User: What chemical problem does a nanobody face at this site on the CdiI immunity protein domain-containing protein from Methylocystis?

Expert: Oily side chains and an exposed strand lie among charged loops, so a binder must cover hydrophobic surface without leaving buried polar groups unpaired. All structures and binding effects here are computed, not measured.

User: Here are the sequences, numbered consecutively rather than by an antibody scheme.

Target: MRDIRRPEQFDSFCVGFDVALYRDAPRKRKGDFDAFIDGAIAYGLDGWDRRDLTILRDFLTSVLEGPDSAAMMNQLWKMTRPRYAFFSGPDAPADKPAIIQIFTRVLRAIEPKLT

Starting nanobody: QVQLVESGGGLVQPGGSLRLSCAASGSLDDFWGMGWYRQAPGKQRELVAHITSGGKTSYADSVKGRFTISRDNAKNTVYLQMNSLKPEDTAVYYCNEDPSFDGIILVRLDDEYGSWGQGTQVTVSS

Co-folded model of the target and the binder:
Amino acid sequence: MRDIRRPEQFDSFCVGFDVALYRDAPRKRKGDFDAFIDGAIAYGLDGWDRRDLTILRDFLTSVLEGPDSAAMMNQLWKMTRPRYAFFSGPDAPADKPAIIQIFTRVLRAIEPKLT
Amino acid sequence: QVQLVESGGGLVQPGGSLRLSCAASGSLDDFWGMGWYRQAPGKQRELVAHITSGGKTSYADSVKGRFTISRDNAKNTVYLQMNSLKPEDTAVYYCNEDPSFDGIILVRLDDEYGSWGQGTQVTVSS
């Protein structure tokens, strides 16, 4: 697998995101899972300036639009030594593995902060 | 606190069958979904099969066609029927509830107390 040189901003985001996932992970059987995920993303992006957000956005875009995006994104996530993994369940779109859905959601959260 | 207890493991020859049970102390209707996982020595825990509260199922490619996950709400039990067993299926098998949304399952990877049960050993050997 090709080594990808990732910016420090990727590691910083992933550490904060994983902390929020670990701290707030739903133990309830039902809840607002969208708000939980979006809240964890917001925690990971909290306090970032435009320069750091731009670096992260550009890096994520390059990986998501590149070849083998799901495998590459999973490798990058694992390199940050997270407590959580994302698996595709029965309702997952065939062309959108869970890791791609998560990091597409991160890009969506970054975009308003850059305008 | 809901307790989950795995059972039904054992020693079986290749080509054999086993049925694992995951008994819950509470109602399965209260869960988002249930998953069966396995961990072989020196390997990471992997998702084997998942069933949603609505009854939809998914399987790892390595077990598709051989394993069937099912649930019995009256008994608050989730089953894993394992057919055509191979030596590669040797592992400790665990069940766990899995938060999920939009086809994403969030799985905790570590072994902290209270995160995972004791599991049930499946050994496939000639």

Each trial mutates the working design, the best nanobody so far, and is compared with it. The first combines Pro99Gly and Ser100Ile in CDR3, the third binding loop. The proline rests on target Phe33, which the serine grazes. Is this bad news for predicted binding?

Expert: No, neither good nor bad. Both replacements only skim Phe33, suggesting that the proline's contact is dispensable. The working design stays.

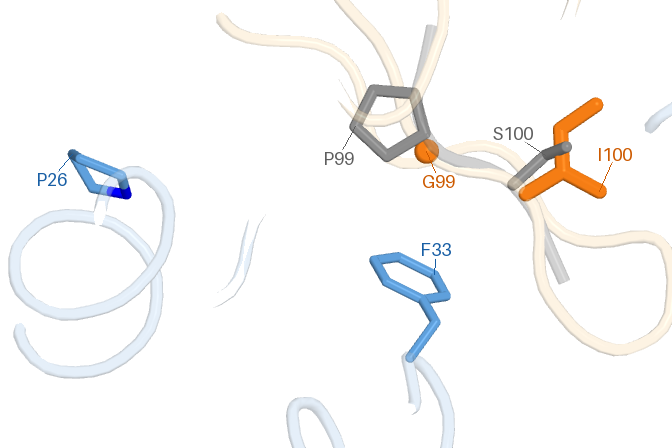
Pro99Gly and Ser100Ile near target Pro26 and Phe33, with old side chains gray, new ones orange and target residues blue. In every panel, a dashed line is a polar contact in that particular model; the text follows the consensus of the predictions, so the two can differ.

User: Next come Val107Glu and Arg108Asp in CDR3. The valine hydrogen-bonds through its backbone to target Ala85 and touches Phe87; the arginine lies against target Tyr22 and Tyr84. Is predicted binding diminished?

Expert: Yes, and no reliable pose emerges, so both are dropped. Carboxylates may be costly to bury against aromatic rings, though neither mutation can be blamed alone.

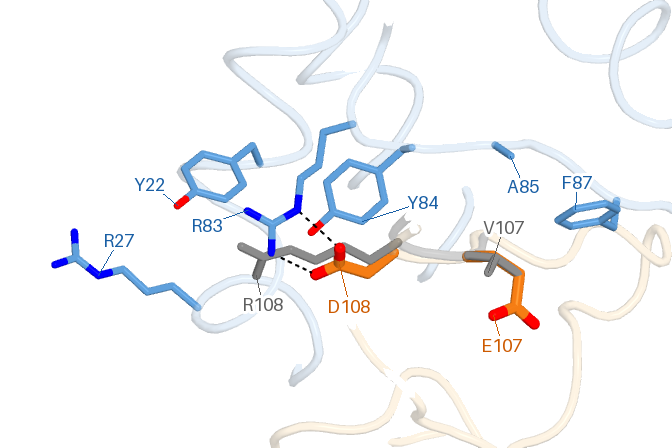
Val107Glu and Arg108Asp near target Tyr22, Tyr84, Ala85 and Phe87.

User: Asp30 in CDR1 brushes target Arg29. Ile105 in CDR3 bonds to target Phe87's backbone and contacts that residue and Gly89. How does Asp30Ser with Ile105Val look?

Expert: Unremarkable, with predicted binding unchanged, so neither is kept. Ser30 stays peripheral. Val105 loses Gly89 but holds the backbone bond, probably the more important interaction.

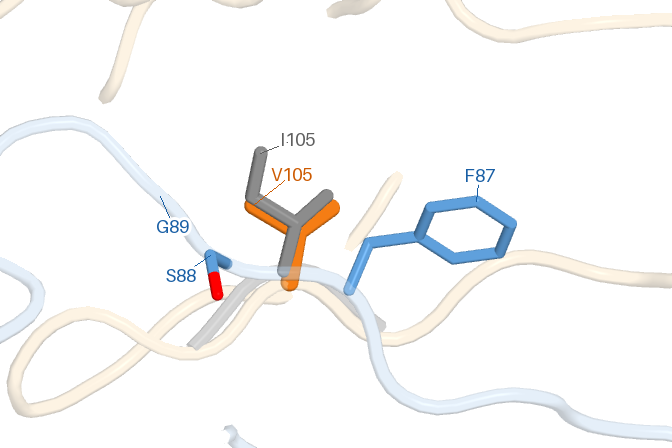
Ile105Val beside target Phe87, Ser88 and Gly89.

User: In CDR3, Pro99 touches target Phe33, and Asp102 sits near the like charge of target Asp34. Label Pro99Ala with Asp102Ser as a predicted gain, loss or neutral.

Expert: Neutral, and not retained. Alanine still meets Phe33, and serine grazes target Gln101. The repulsion it removes may be mild, perhaps screened by water.

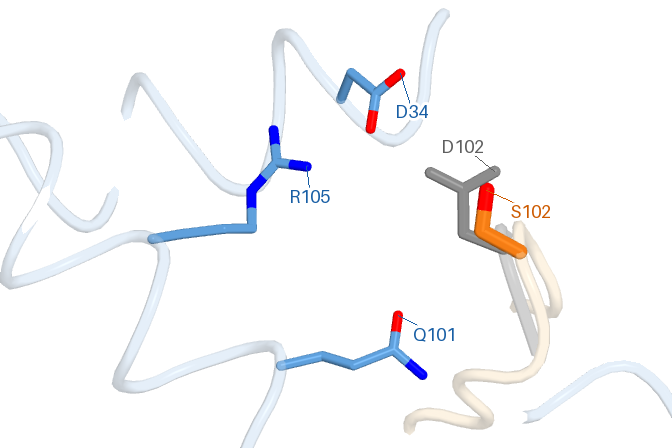
Asp102Ser near target Asp34, Gln101 and Arg105.

User: Is Arg108Ile, replacing the arginine against target Tyr22 and Tyr84, bad news for modelled binding?

Expert: No, it makes little difference and is set aside. Isoleucine touches both rings, suggesting that the positive charge is unnecessary.

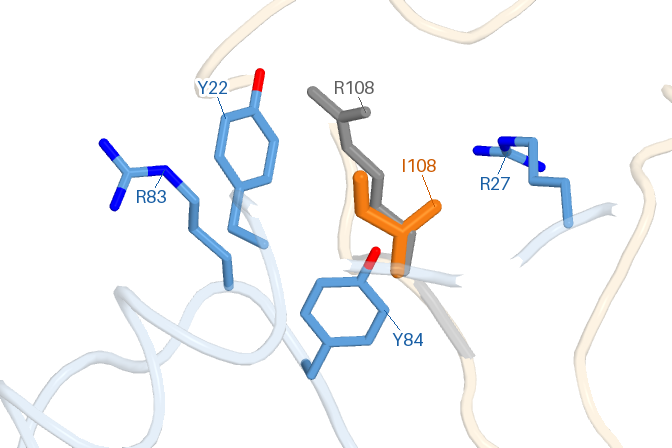
Arg108Ile beside target Tyr22 and Tyr84.

User: Val107Leu enlarges the valine that meets target Ala85 and Phe87. Is predicted binding diminished?

Expert: No, it is about the same, so valine stays. Leucine preserves the backbone bond and ring contact; apparently a little extra hydrocarbon fits.

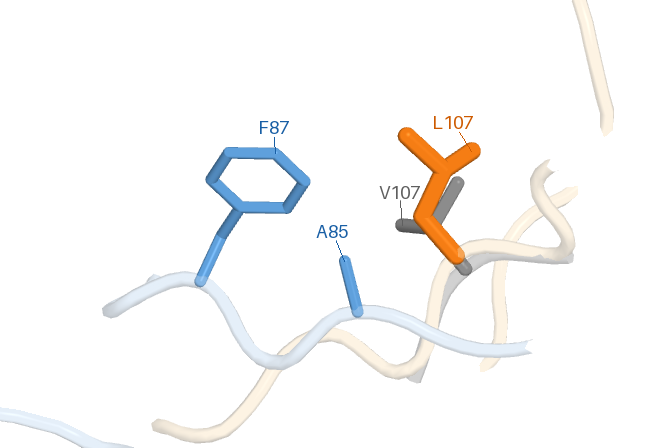
Val107Leu beside target Ala85 and Phe87.

User: His50 in CDR2 only just reaches target Pro90. How does His50Leu look?

Expert: Poor; predicted binding deteriorates and the pose becomes uncertain. So slight a contact doesn't explain this, though histidine might support the nanobody's own loops. It stays.

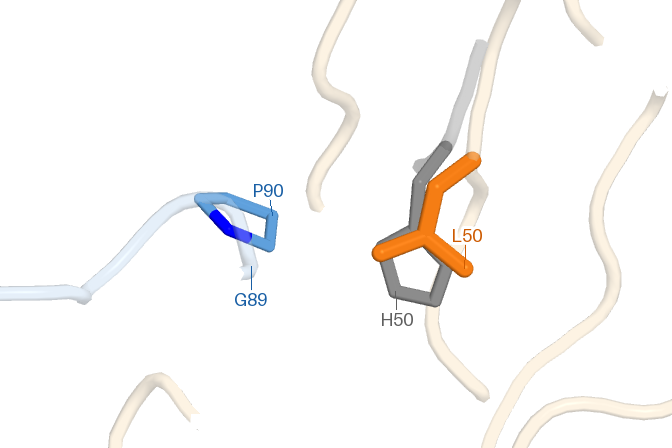
His50Leu near target Gly89 and Pro90.

User: Label the prediction for Val107Trp, again replacing the valine at target Ala85 and Phe87: gain, loss or neutral?

Expert: Loss, without a dependable pose, so it is discarded. Since leucine is tolerated, the bulky indole probably crowds the paired backbones.

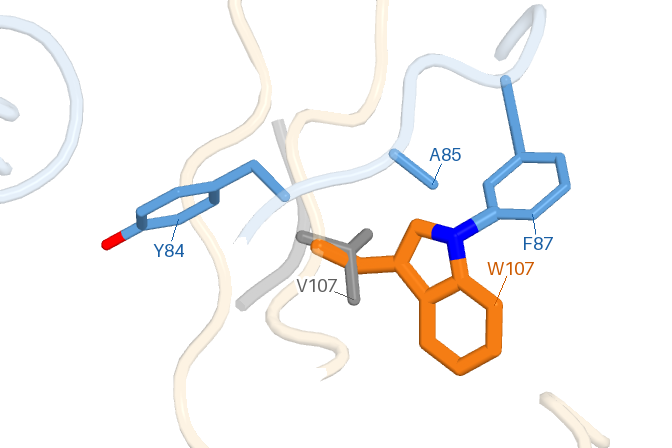
Val107Trp near target Tyr84, Ala85 and Phe87.

User: Ser100 grazes target Phe33, while Ile105 lies along target Phe87 and Gly89. Is Ser100Leu with Ile105Val bad news in the prediction?

Expert: No, neither good nor bad, and neither is kept. Leu100 reaches target Pro90, and Val105 again holds Phe87 without Gly89. Both positions seem to allow some variation.

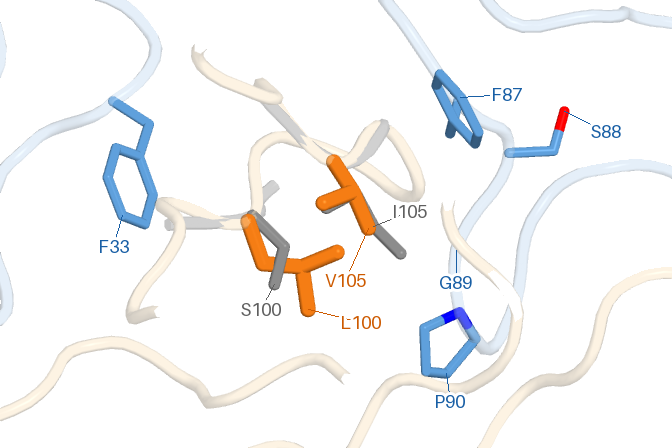
Ser100Leu and Ile105Val near target Phe33, Phe87, Gly89 and Pro90.

User: Asp29 in CDR1 brushes target Lys30. Does Asp29Gln diminish expected binding?

Expert: No, it is essentially unchanged, so aspartate stays. Glutamine is equally marginal there, suggesting that the charge contributes little.

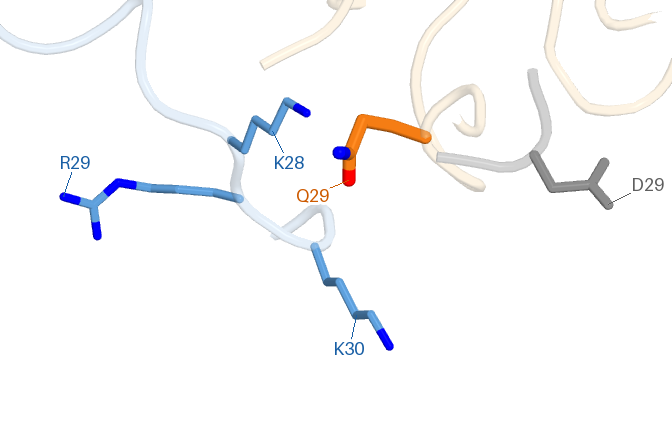
Asp29Gln near target Lys28, Arg29 and Lys30, with the old binder laid onto the new pose.

User: Thr57 in CDR2 skims target Pro90. How does Thr57Lys look?

Expert: Unremarkable; predicted binding holds level, and threonine stays. Lysine also just skims Pro90, probably leaving its charge in water.

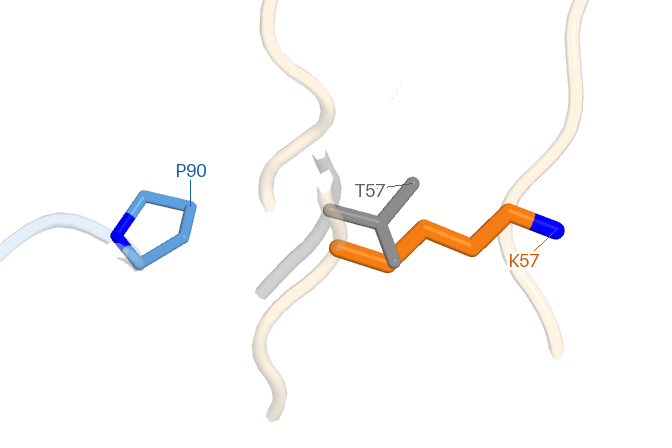
Thr57Lys near target Pro90.

User: Phe31 in CDR1 rests on target Arg29, and Arg108 on target Tyr22 and Tyr84. Is Phe31Met with Arg108Asn a gain, loss or neutral?

Expert: A predicted gain, and both enter the working design. Met31 has no lasting target contact, Asn108 keeps only Tyr84, and the nanobody's Trp32 picks up target Pro26. Smaller side chains may let the loops settle differently, but the contacts neither explain the gain nor single out one mutation.

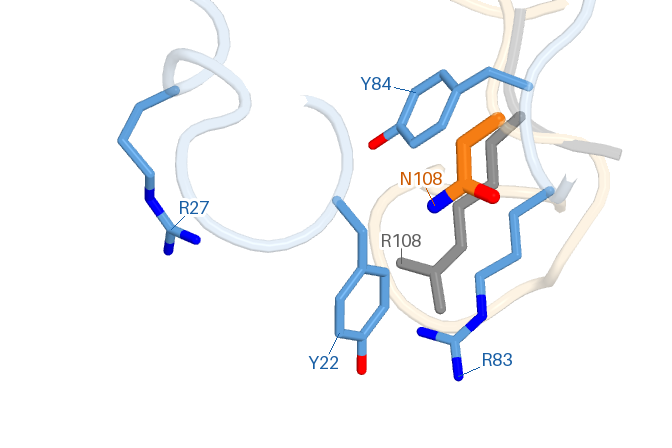
Arg108Asn near target Tyr22 and Tyr84.

User: Ile105Met replaces the isoleucine along target Phe87 and Gly89. Is that bad news?

Expert: Yes, predicted binding falls sharply and no trustworthy pose remains, so isoleucine stays. It and the tolerated valine branch at the beta carbon, which favors an extended strand. Flexible methionine may support that shape less well.

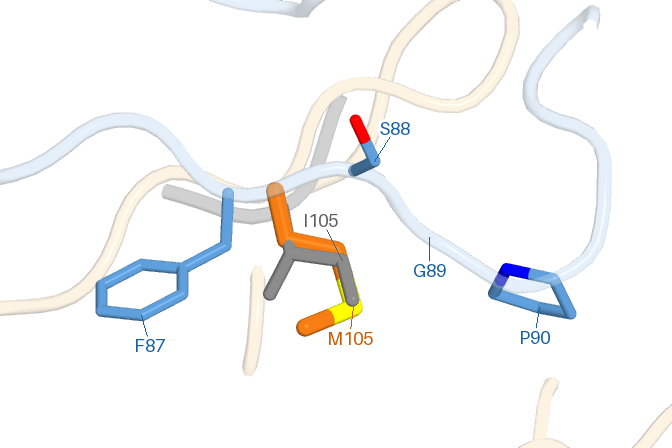
Ile105Met near target Phe87, Ser88, Gly89 and Pro90.

User: Leu106 in CDR3 nestles among target Phe33, Phe36, Tyr84 and Phe86. Does Leu106Ile diminish predicted binding?

Expert: No; it is enhanced, and the mutation is adopted. Isoleucine trades Phe33 for target Ile37, while the nanobody's Glu97 gains a salt bridge to target Arg29. The altered branching may seat the loop better in this version of the design.

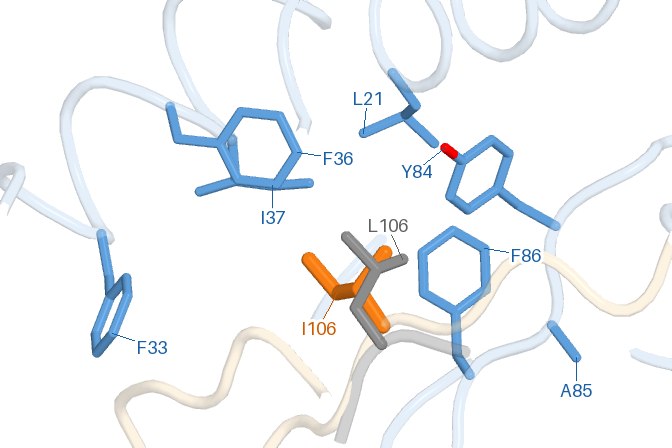
Leu106Ile among target Phe33, Phe36, Ile37, Tyr84 and Phe86.

User: Phe101 in CDR3 now leans on target Phe33. How does Phe101Asn look?

Expert: Promising: predicted binding improves, so it is carried forward. Asparagine still touches Phe33. Neighboring Asp102 leaves target Asp34 and bonds backbone to backbone with target Asp91, despite their like charges. Losing the ring may free the loop to make that bond.

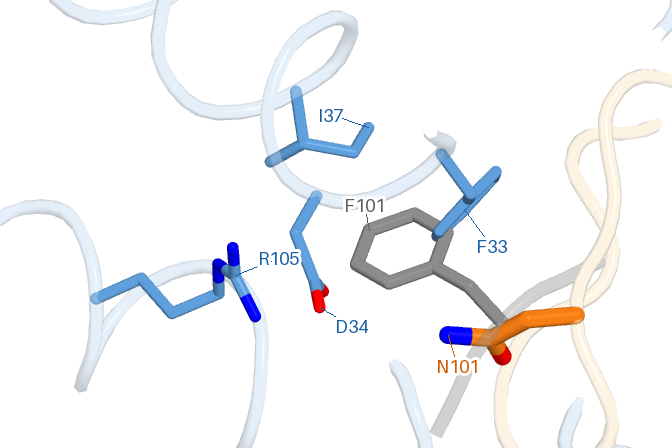
Phe101Asn near target Phe33, Asp34 and Ile37.

User: Gly103 in CDR3 makes a backbone hydrogen bond with target Gly89. Label Gly103Asn as gain, loss or neutral.

Expert: A computed gain, which joins the working design. Asparagine keeps that bond, settles against target Gln101 and hydrogen-bonds to it. Its amide plausibly engages a polar partner that glycine cannot reach.

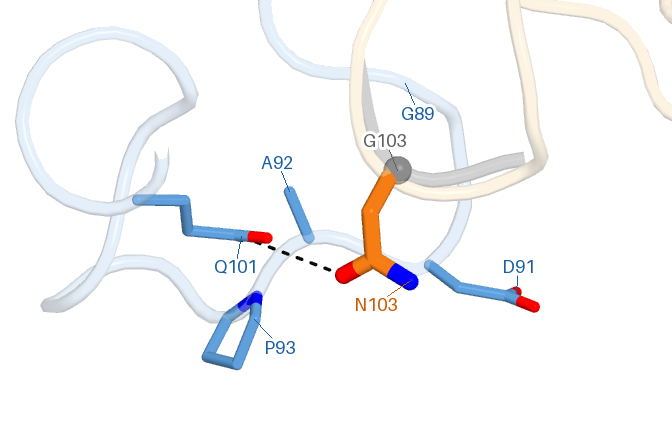
Gly103Asn near target Gly89, Asp91 and Gln101.

User: In CDR3, Ile104 sits among target Phe33, Ala98, Gln101 and Ile102, and Val107 meets target Ala85 and Phe87. Is Ile104Lys with Val107Ile bad news?

Expert: Yes, predicted binding is far worse, and both are rejected. The pose shifts: Lys104 moves to target Gly89, Asp91 and Ala92, while Ile107 meets Tyr84 and Phe86 without the Ala85 bond. A charge in a largely oily pocket is the likelier cause, but neither mutation is tested alone.

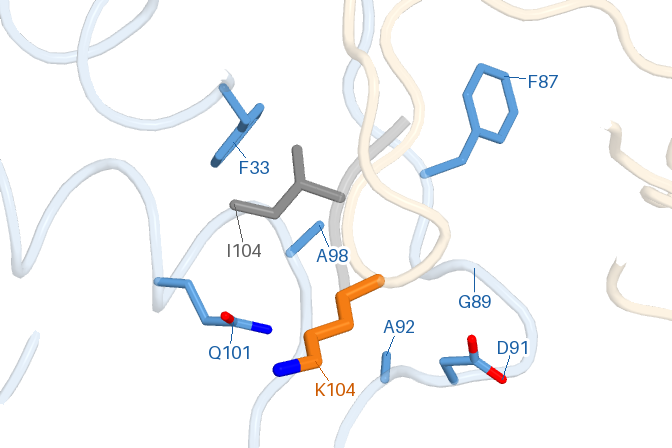
Ile104Lys near target Phe33, Asp91, Ala92, Ala98 and Gln101.

User: Ile106 contacts target Phe33, Phe36, Ile37, Tyr84 and Phe86, while Gly114, also in CDR3, has no persistent target contact. Does Ile106Leu with Gly114Asp diminish predicted binding?

Expert: No; it is enhanced, and both are kept. Leucine exchanges Ile37 for target Leu21, and Asp114 makes no steady contact. The nanobody's Asp110 swaps its salt bridge with target Arg83 for a hydrogen bond to Tyr22. Since isoleucine wins the earlier comparison, either the surrounding mutations alter the preference at 106 or Asp114 helps indirectly.

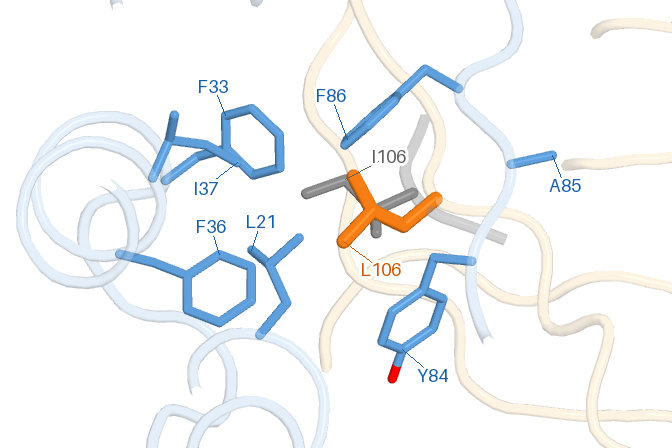
Ile106Leu among target Leu21, Phe33, Phe36, Ile37, Tyr84 and Phe86.

User: Which design is best overall?

Expert: This latest one, carrying Phe31Met, Phe101Asn, Gly103Asn, Arg108Asn and Gly114Asp. It has a confidently modelled interface and is predicted to bind far better than the start.

Final nanobody: QVQLVESGGGLVQPGGSLRLSCAASGSLDDMWGMGWYRQAPGKQRELVAHITSGGKTSYADSVKGRFTISRDNAKNTVYLQMNSLKPEDTAVYYCNEDPSNDNIILVNLDDEYDSWGQGTQVTVSS

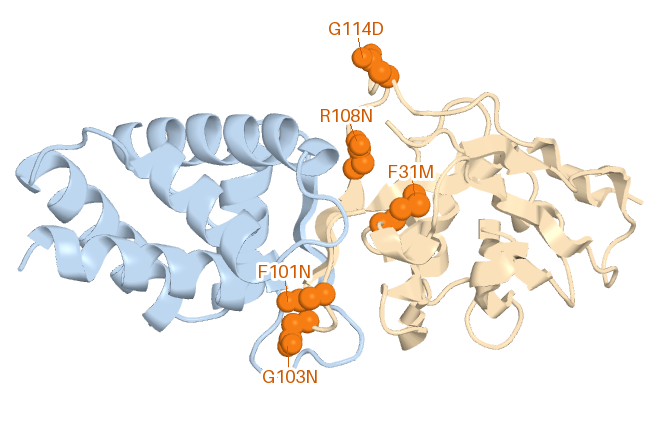
The final complex, with the target pale blue, the binder pale orange and side chains that differ from the start as orange spheres.

User: What does this target want from a binder?

Expert: The predictions favor a CDR3 running along the target's strand, with nanobody positions 102, 103, 105, 107 and 109 bonding to the backbones of target Asp91, Gly89, Phe87, Ala85 and Arg83, respectively. Hydrophobic side chains anchor it: isoleucine at 104, and leucine or isoleucine at 106 in the aromatic pocket. Position 105 suits beta-branched isoleucine or valine, and 107 suits valine or leucine.

Around that core, the predictions favor asparagine at 101 and 103 and accept it at 108. The nanobody's Trp32 covers the target loop around Arg29, and its Lys56 pairs with target Asp91, though neither is varied.

They disfavor methionine at 105, tryptophan at 107 and leucine in place of His50. Acidic residues at 107 and 108 together, and lysine at 104 alongside Val107Ile, also fare poorly, suggesting that charge is best kept away from the hydrophobic contacts.